The target is a tail assembly chaperone from Oscillospiraceae.

Target sequence: MEKLIFDSGIREFQINDNGVLRFNPGDPNVYARLMESGEKIQKVESELLAKAETAISADQEENNGAAMLQLMAEADRKVKEILAWIFGADNDFDKIFAGVNLMAVGANGERVLTNFLSALLPIVQEGAEKCARQQISAATTQAKGNRAQRRAAAKK

Starting nanobody, numbered sequentially along the chain: EVQLVESGGGLVQAGDSLRLSCTASGRISSLNVVAWFRQAPGKEREFVSVILASGTSADYADSVRGRFSISADSAKNTVYLQMNSLKPEDTAVYYCAVGWWGQYIFGPRPENFDHWGQGTQVTVSS

Computed backbone of the complex, before any changes:
């Protein structure tokens, strides 16, 4: 079987001392999925809170801690699936984070998910800005070419 | 649905300080961004400051950097804009807006924010 090799723009990012995230920071499809992901992640957070409130209201307080841990594990799995949808299914986010629960709180008091996305933000912003500049430059060049062609046709 | 209420506006003298508050009536995710925009009469709405709702990432327009400070109080579901060394050109209606972290990727533009407050007037006299 022959390989087709080309530059896909995919870059590799070492995530702490754990796994490697692979994606193209200039890929418009990644940006579109990132823009759409807010509703998906908010739904996971809302469901977690609603189920936690239901569990607390139940007359079974001795098991509330275990129930909360199961709810956090479920939310973690859902968020990792959303991340794989955003950046590509070849990224196994459970392995990338060495099994860390993204809904857990890190040393700085923030959710691990928040710390990750905050660290990723400047990389994605730079890729998006570069991509936008390249598309504007290409459109401008095409417009200049089309204008020249129309002017040449008009002289005929 | 999130409803946003700004408060703390008023009339002050150049050099004075004001603190604006933006309180949400609904739940805000730690991955939402909260931004302040302002609009002077006859001008376009312009970006002032933005913070991740968790309080960890803040940014500012160059015109206010060093004078304004944004902070978040998650327990009160409130974001604050501390405005120091006010100038007459800071006169505007100040709007609070909430968006998703991903919407911030293309920069803090008004069309990237889905929920807006009604605004609070800030007037700085010379």
């Amino acid at each position: 079987m022959e390989k087709l090799i080309f530059d896909s723009g995919i870059r590799e990012f070492q995530i702490n001392d754990n796994g490697v995230l692979r994606f193209n920071p200039g890929d418009p499809n990644v940006y579109a999925r990132l823009m759409e992901s807010g509703e998906k992640i908010q739904k996971v957070e809302s469901e977690l809170l609603a189920k936690a409130e239901t569990a607390i209201s139940a007359d079974q307080e001795e098991n509330n801690g275990a129930a909360m841990l199961q709810l956090m594990a479920e939310a973690d799995r859902k968020v990792k699936e959303i991340l794989a949808w955003i950046f590509g299914a070849d990224n196994d986010f459970d392995k990338i984070f060495a099994g860390v629960n993204l809904m857990a709180v890190g040393a700085n008091g923030e959710r691990v998910l928040t710390n990750f996305l905050s660290a990723l933000l400047p990389i994605v912003q730079e890729g998006a800005e570069k991509c936008a500049r390249q598309q504007i430059s290409a459109a401008t060049t095409q417009a200049k070419g089309n204008r020249a062609q129309r002017r040449a046709a008009a002289k005929k | 649905e999130v409803q946003l209420v700004e408060s703390g506006g008023g009339l002050v003298q150049a050099g004075d300080s004001l603190r604006l508050s933006c309180t949400a009536s609904g739940r805000i995710s730690s991955l939402n961004v909260v931004a302040w925009f302002r609009q002077a009469p006859g001008k376009e709405r312009e970006f002032v400051s933005v913070i991740l709702a968790s309080g960890t990432s803040a940014d500012y327009a160059d015109s206010v950097r060093g004078r304004f400070s944004i902070s978040a109080d998650s327990a009160k579901n409130t974001v604050y804009l501390q405005m120091n060394s006010l100038k007459p050109e800071d006169t505007a209606v100040y709007y609070c807006a909430v968006g998703w972290w991903g919407q911030y990727i293309f920069g803090p533009r008004p069309e990237n924010f889905d929920h807006w407050g009604q605004g609070t007037q800030v007037t700085v006299s010379s």

All structures and outcomes here are computed rather than measured, so real binding may differ.

## Mutant 1

Does the swap W100G, in the binder's CDR3, make a stronger or a weaker candidate?

Weaker, by prediction. W100 lies against target S37, G38 and I41, and hydrogen-bonds to S37 and the backbone of L34. Glycine offers neither the ring nor its NH donor, which probably explains why the mutant cannot be placed reliably. The starting design remains the parent, the design on which swaps are made.

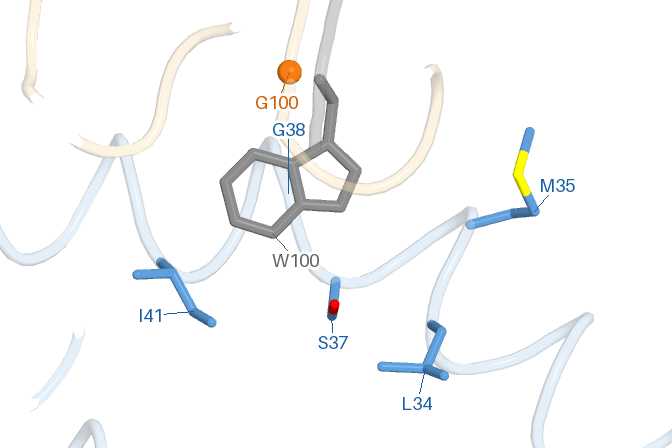
W100G beside target L34, S37, G38 and I41, with the old side chain gray, the new one orange and target residues blue. These views use one predicted model apiece and draw its polar contacts as dashes; the discussion ignores those that don't recur across predictions.

## Mutant 2

Does S57A, in CDR2, improve binding?

No, predicted binding stays about the same. Serine only grazes target S118, so its hydroxyl seems dispensable. Alanine makes no lasting contact, and binder Y104 slips off target L121. The parent stays.

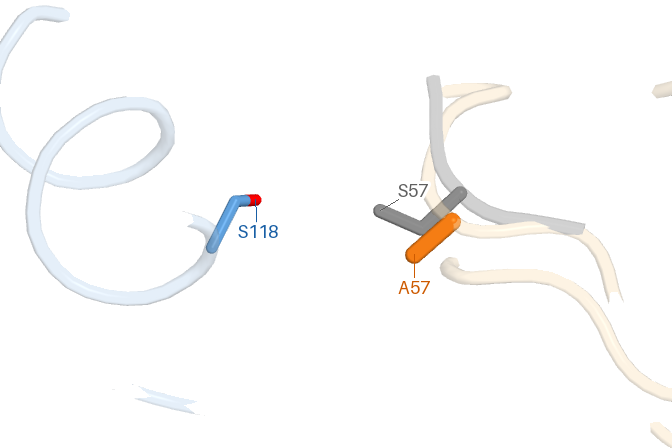
S57A beside target S118.

## Mutant 3

If we make Q103M in CDR3, do we lose affinity?

Yes, predicted affinity falls. Q103 merely brushes target M35, yet the methionine mutant has no dependable binding position. So slight a contact does not explain the loss. Q103 is retained.

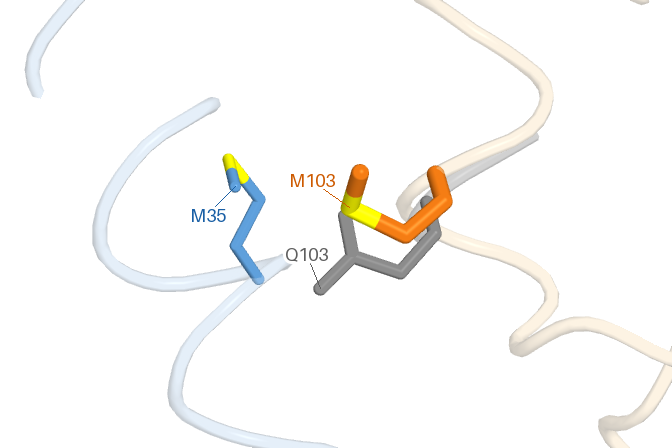
Q103M beside target M35.

## Mutant 4

Do S57R in CDR2 and Y104F in CDR3 affect binding?

They seem to: modelled binding improves. The longer arginine reaches target L121 and P122. F104 keeps its ring on target L121, and its backbone hydrogen-bonds to Q125, against which the tyrosine packed. Binder F106 trades target M35 for E129 and A132, while W100 loses its bond to target S37. Neither swap can take sole credit, and both enter the parent.

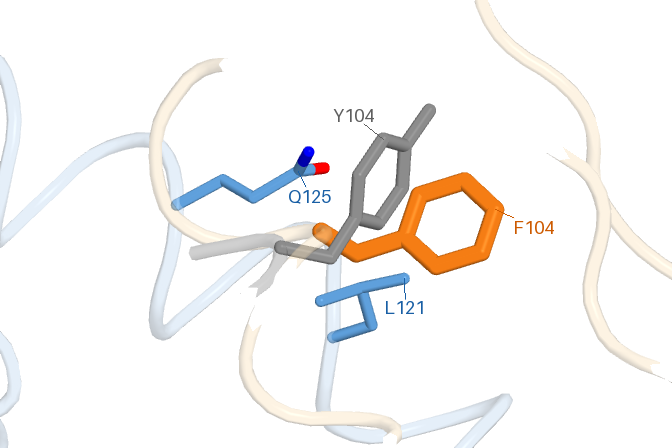
Y104F beside target L121 and Q125.

## Mutant 5

Should S30F in CDR1, with W101T, G102W and F104Y in CDR3, bind worse than the parent?

Yes, it is predicted to bind far worse, with no convincing placement. Phenylalanine lacks the hydroxyl of S30, which hydrogen-bonds to target T114, and threonine is much smaller and more polar than W101, which covers target L34, L117 and L121. Either could hurt, but the four effects cannot be separated. None is kept.

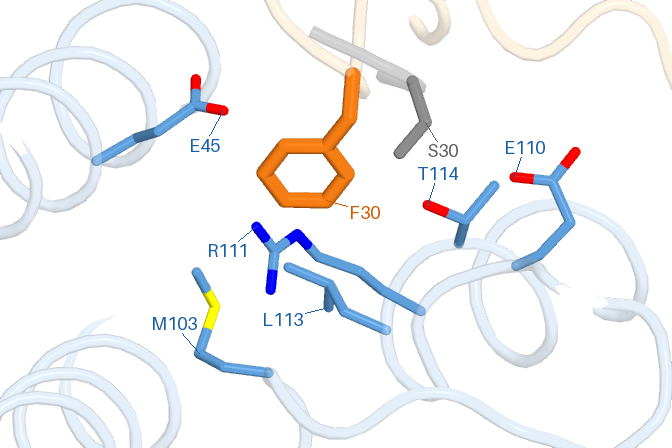
S30F near target E45, E110, L113 and T114.

## Mutant 6

True or false: a mutant with S30L and L31Y in CDR1, plus G102R and F106I in CDR3, binds about as well as the parent?

False; it is expected to bind far worse, and its position is uncertain. In the parent, L31 rests on target L113, T114 and L117, while F106 spans target Y31, A128, E129 and A132. Reshaping both may spoil the fit, and arginine brings a charge near the nonpolar target M35. No single cause is isolated, and the parent stands.

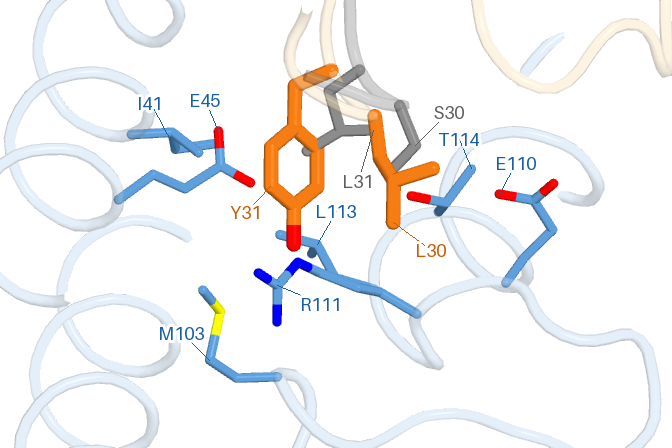
L31Y and S30L, laid onto the parent's pose, near target I41, E110, L113 and T114.

## Mutant 7

Is the CDR3 mutant W101L a stronger or a weaker candidate?

Stronger, the prediction suggests. Leucine gives up tryptophan's contact with target L34 but holds L117 and L121. Binder I105 now meets target L121 as binder R57 leaves it. A smaller side chain that is still hydrophobic may let the loop settle better against this helix. L101 joins the parent.

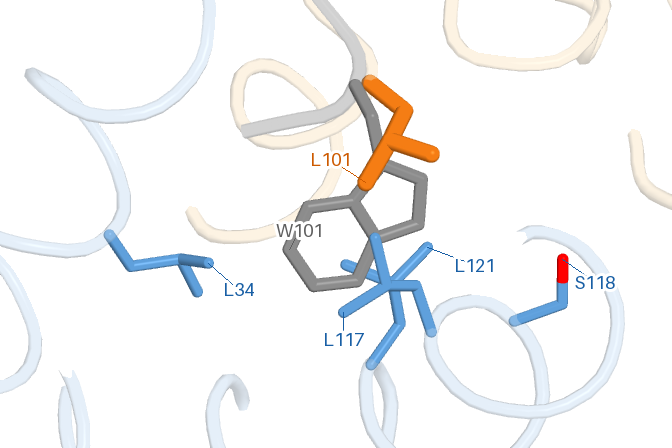
W101L beside target L34, L117 and L121.

## Mutant 8

Does G107P, in CDR3, make the nanobody bind better?

Yes, computed binding goes up. Neither residue has a stable target contact, and binder F104 even loses target L121, so contacts do not explain the gain. Proline restricts the backbone and may steady the loop. It is carried forward.

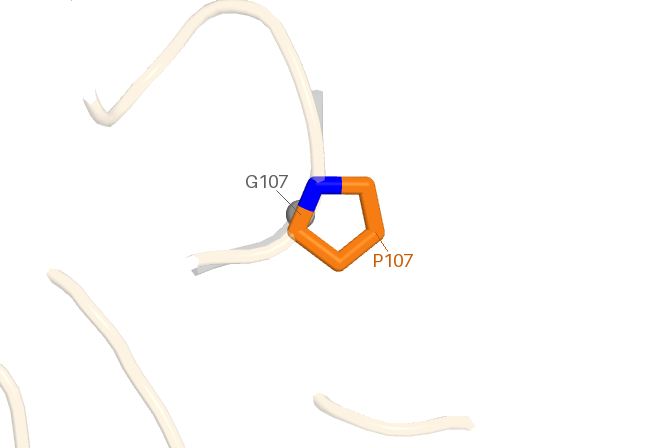
G107P, with no target residue close enough to draw.

## Mutant 9

Does W100M, in CDR3, cost affinity?

Yes, predicted affinity falls sharply. The parent's W100 fits against target M35, G38, I41 and Q42 and hydrogen-bonds to the L34 backbone, whereas the mutant finds no reliable fit. With both glycine and methionine losing, the site appears to need the broad ring, its NH donor, or both. W100 stays.

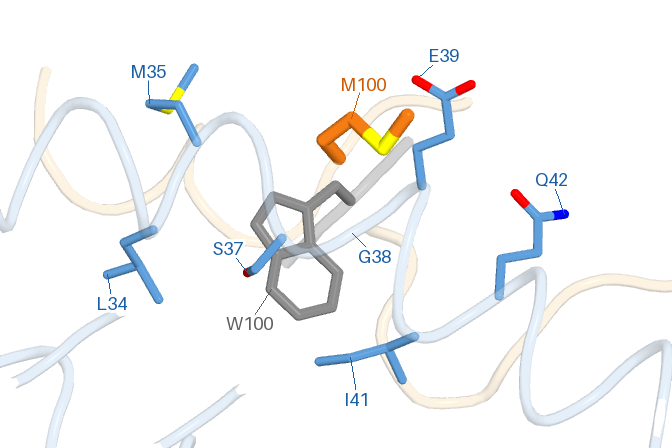
W100M beside target L34, M35, G38, I41 and Q42.

## Mutant 10

Is binding affected by combining V33A in CDR1, L52S and R57S in CDR2, and F113Y in CDR3?

Apparently so: modelled binding weakens greatly. The short serines lose the contacts of L52 with target L121 and of R57 with target P122, a plausible but unisolated cause. Binder positions 33 and 113 have no persistent contact before or after. Binder S30 also loses a hydrogen bond to target E110, and L101 leaves target L117. All four swaps are dropped.

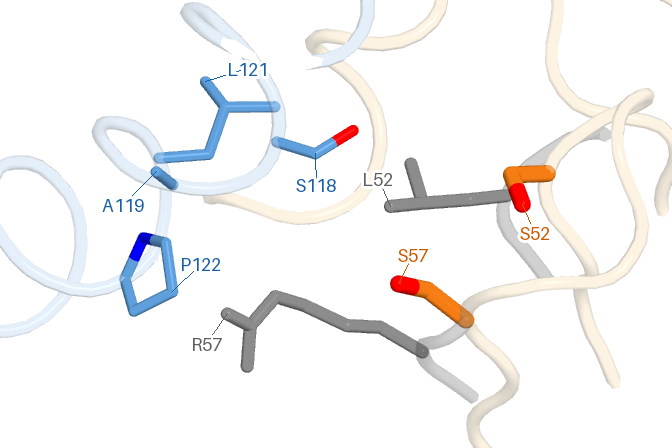
R57S and L52S near target S118, L121 and P122.

## Mutant 11

Should the CDR1 mutant S30K bind worse than the parent?

No, it is predicted to bind about the same. Serine's hydrogen bonds to target E110 and T114 give way to packing and a salt bridge with E110, perhaps an even trade. Other contacts shift too: binder L31 gains target L117 as binder L101 loses it. The parent keeps S30.

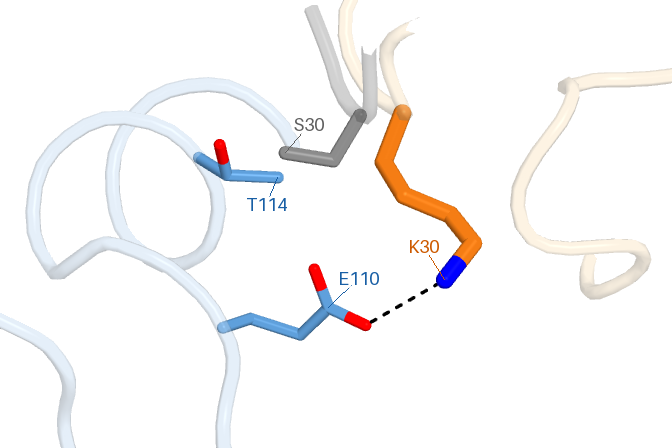
S30K beside target E110 and T114.

## Mutant 12

True or false: G102F, in CDR3, leaves binding about equal to the parent's?

False; expected binding is better. Glycine hardly reaches target M35, whereas phenylalanine lies on target L34, L117 and L121, apparently filling hydrophobic space between helices. Binder R57 gains a hydrogen bond to target Q125, although binder S30 lets go of target T114. F102 enters the parent.

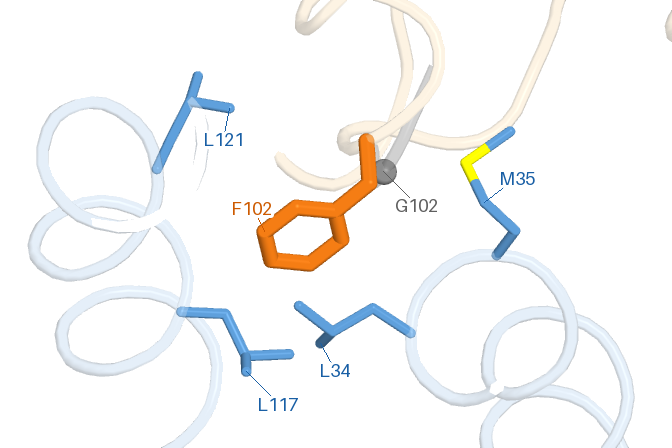
G102F beside target L34, M35, L117 and L121.

## Mutant 13

Do S30N and V33L in CDR1, with P108G and F113Y in CDR3, give a stronger or a weaker candidate?

A stronger one, as modelled. N30 keeps the hydrogen bond to target E110 and adds packing there, while the other three positions still make no consistent contact. Binder F102 extends to target L120 and V124, though binder F104 and I105 lose backbone hydrogen bonds to target Q125. The loops may have shifted, but no one swap can be credited. All four are kept.

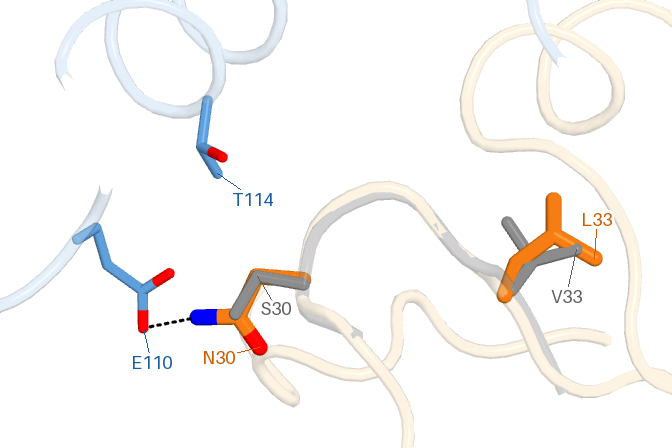
S30N and V33L, with target E110 and T114.

## Mutant 14

Do L52K in CDR2 and L101R in CDR3 improve binding?

No, predicted binding is far worse, and no trustworthy complex emerges. Both leucines touch target L121, and L101 also meets target L117. Burying charges on this nonpolar patch is probably costly, though either swap could dominate. The leucines stay.

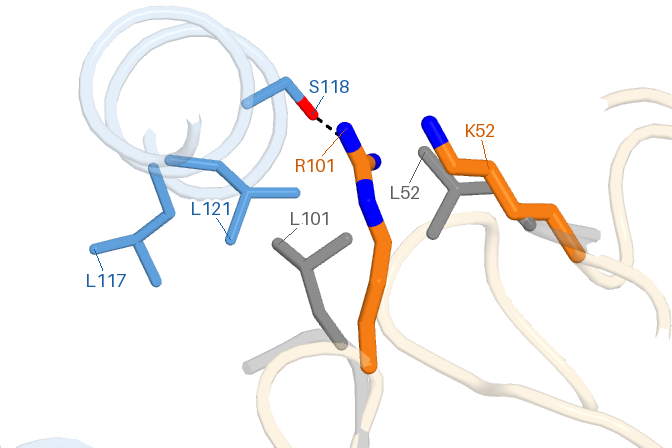
L101R and L52K near target L117, S118 and L121.

## Mutant 15

If we make L31N in CDR1, with F102L, F104E and F106L in CDR3, do we lose affinity?

Yes, computed affinity drops steeply, leaving the binding position unresolved. Polar side chains replace L31, on target T114 and L117, and F104, on target L121 and Q125. Smaller leucines replace the rings of F102, between the target helices, and F106, on target Y31, A128 and E129. The combined loss of hydrophobic surface is a likely cause. The parent is unchanged.

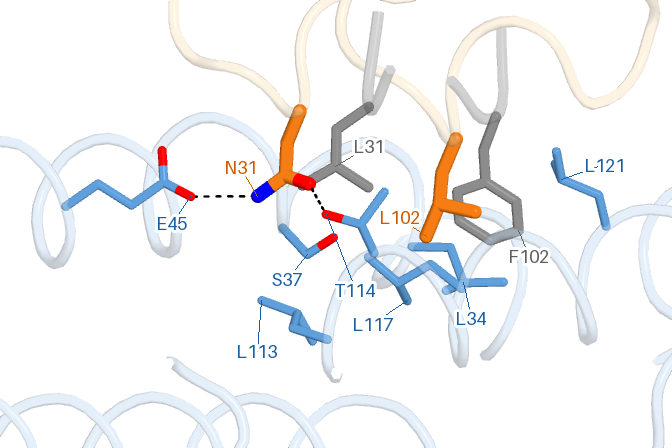
F102L and L31N near target L34, T114, L117 and L121.

## What the target wants

Mutant 13 is the best design overall, predicted to bind far better than the start. It carries S30N, V33L, S57R, W101L, G102F, Y104F, G107P, P108G and F113Y.

Final sequence: EVQLVESGGGLVQAGDSLRLSCTASGRISNLNLVAWFRQAPGKEREFVSVILASGTRADYADSVRGRFSISADSAKNTVYLQMNSLKPEDTAVYYCAVGWLFQFIFPGRPENYDHWGQGTQVTVSS

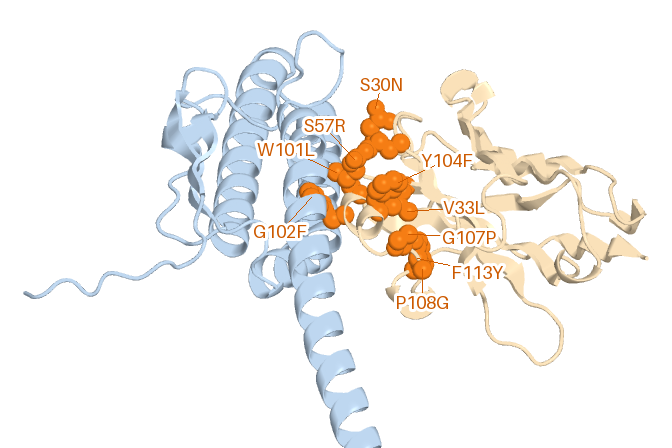
The final complex, with the target pale blue, the binder pale orange and side chains that differ from the start as orange spheres.

The predictions favor a hydrophobic CDR3 spread across the target's helices. Single swaps support tryptophan at binder position 100, bonded to the target L34 backbone, leucine at 101, and phenylalanine at 102 on target L34, L117 and L121. They also favor glutamine over methionine at binder position 103, and proline over glycine at 107.

Less directly, they support keeping binder L31, L52, F104, I105 and F106 nonpolar. Polar partners suit the edges, where binder R27 and N30 meet target E110 and binder R57 meets target Q125. The predictions argue against replacing W100, stripping several aromatic rings at once, or putting charged or small polar side chains where hydrophobic ones cover target L117 and L121.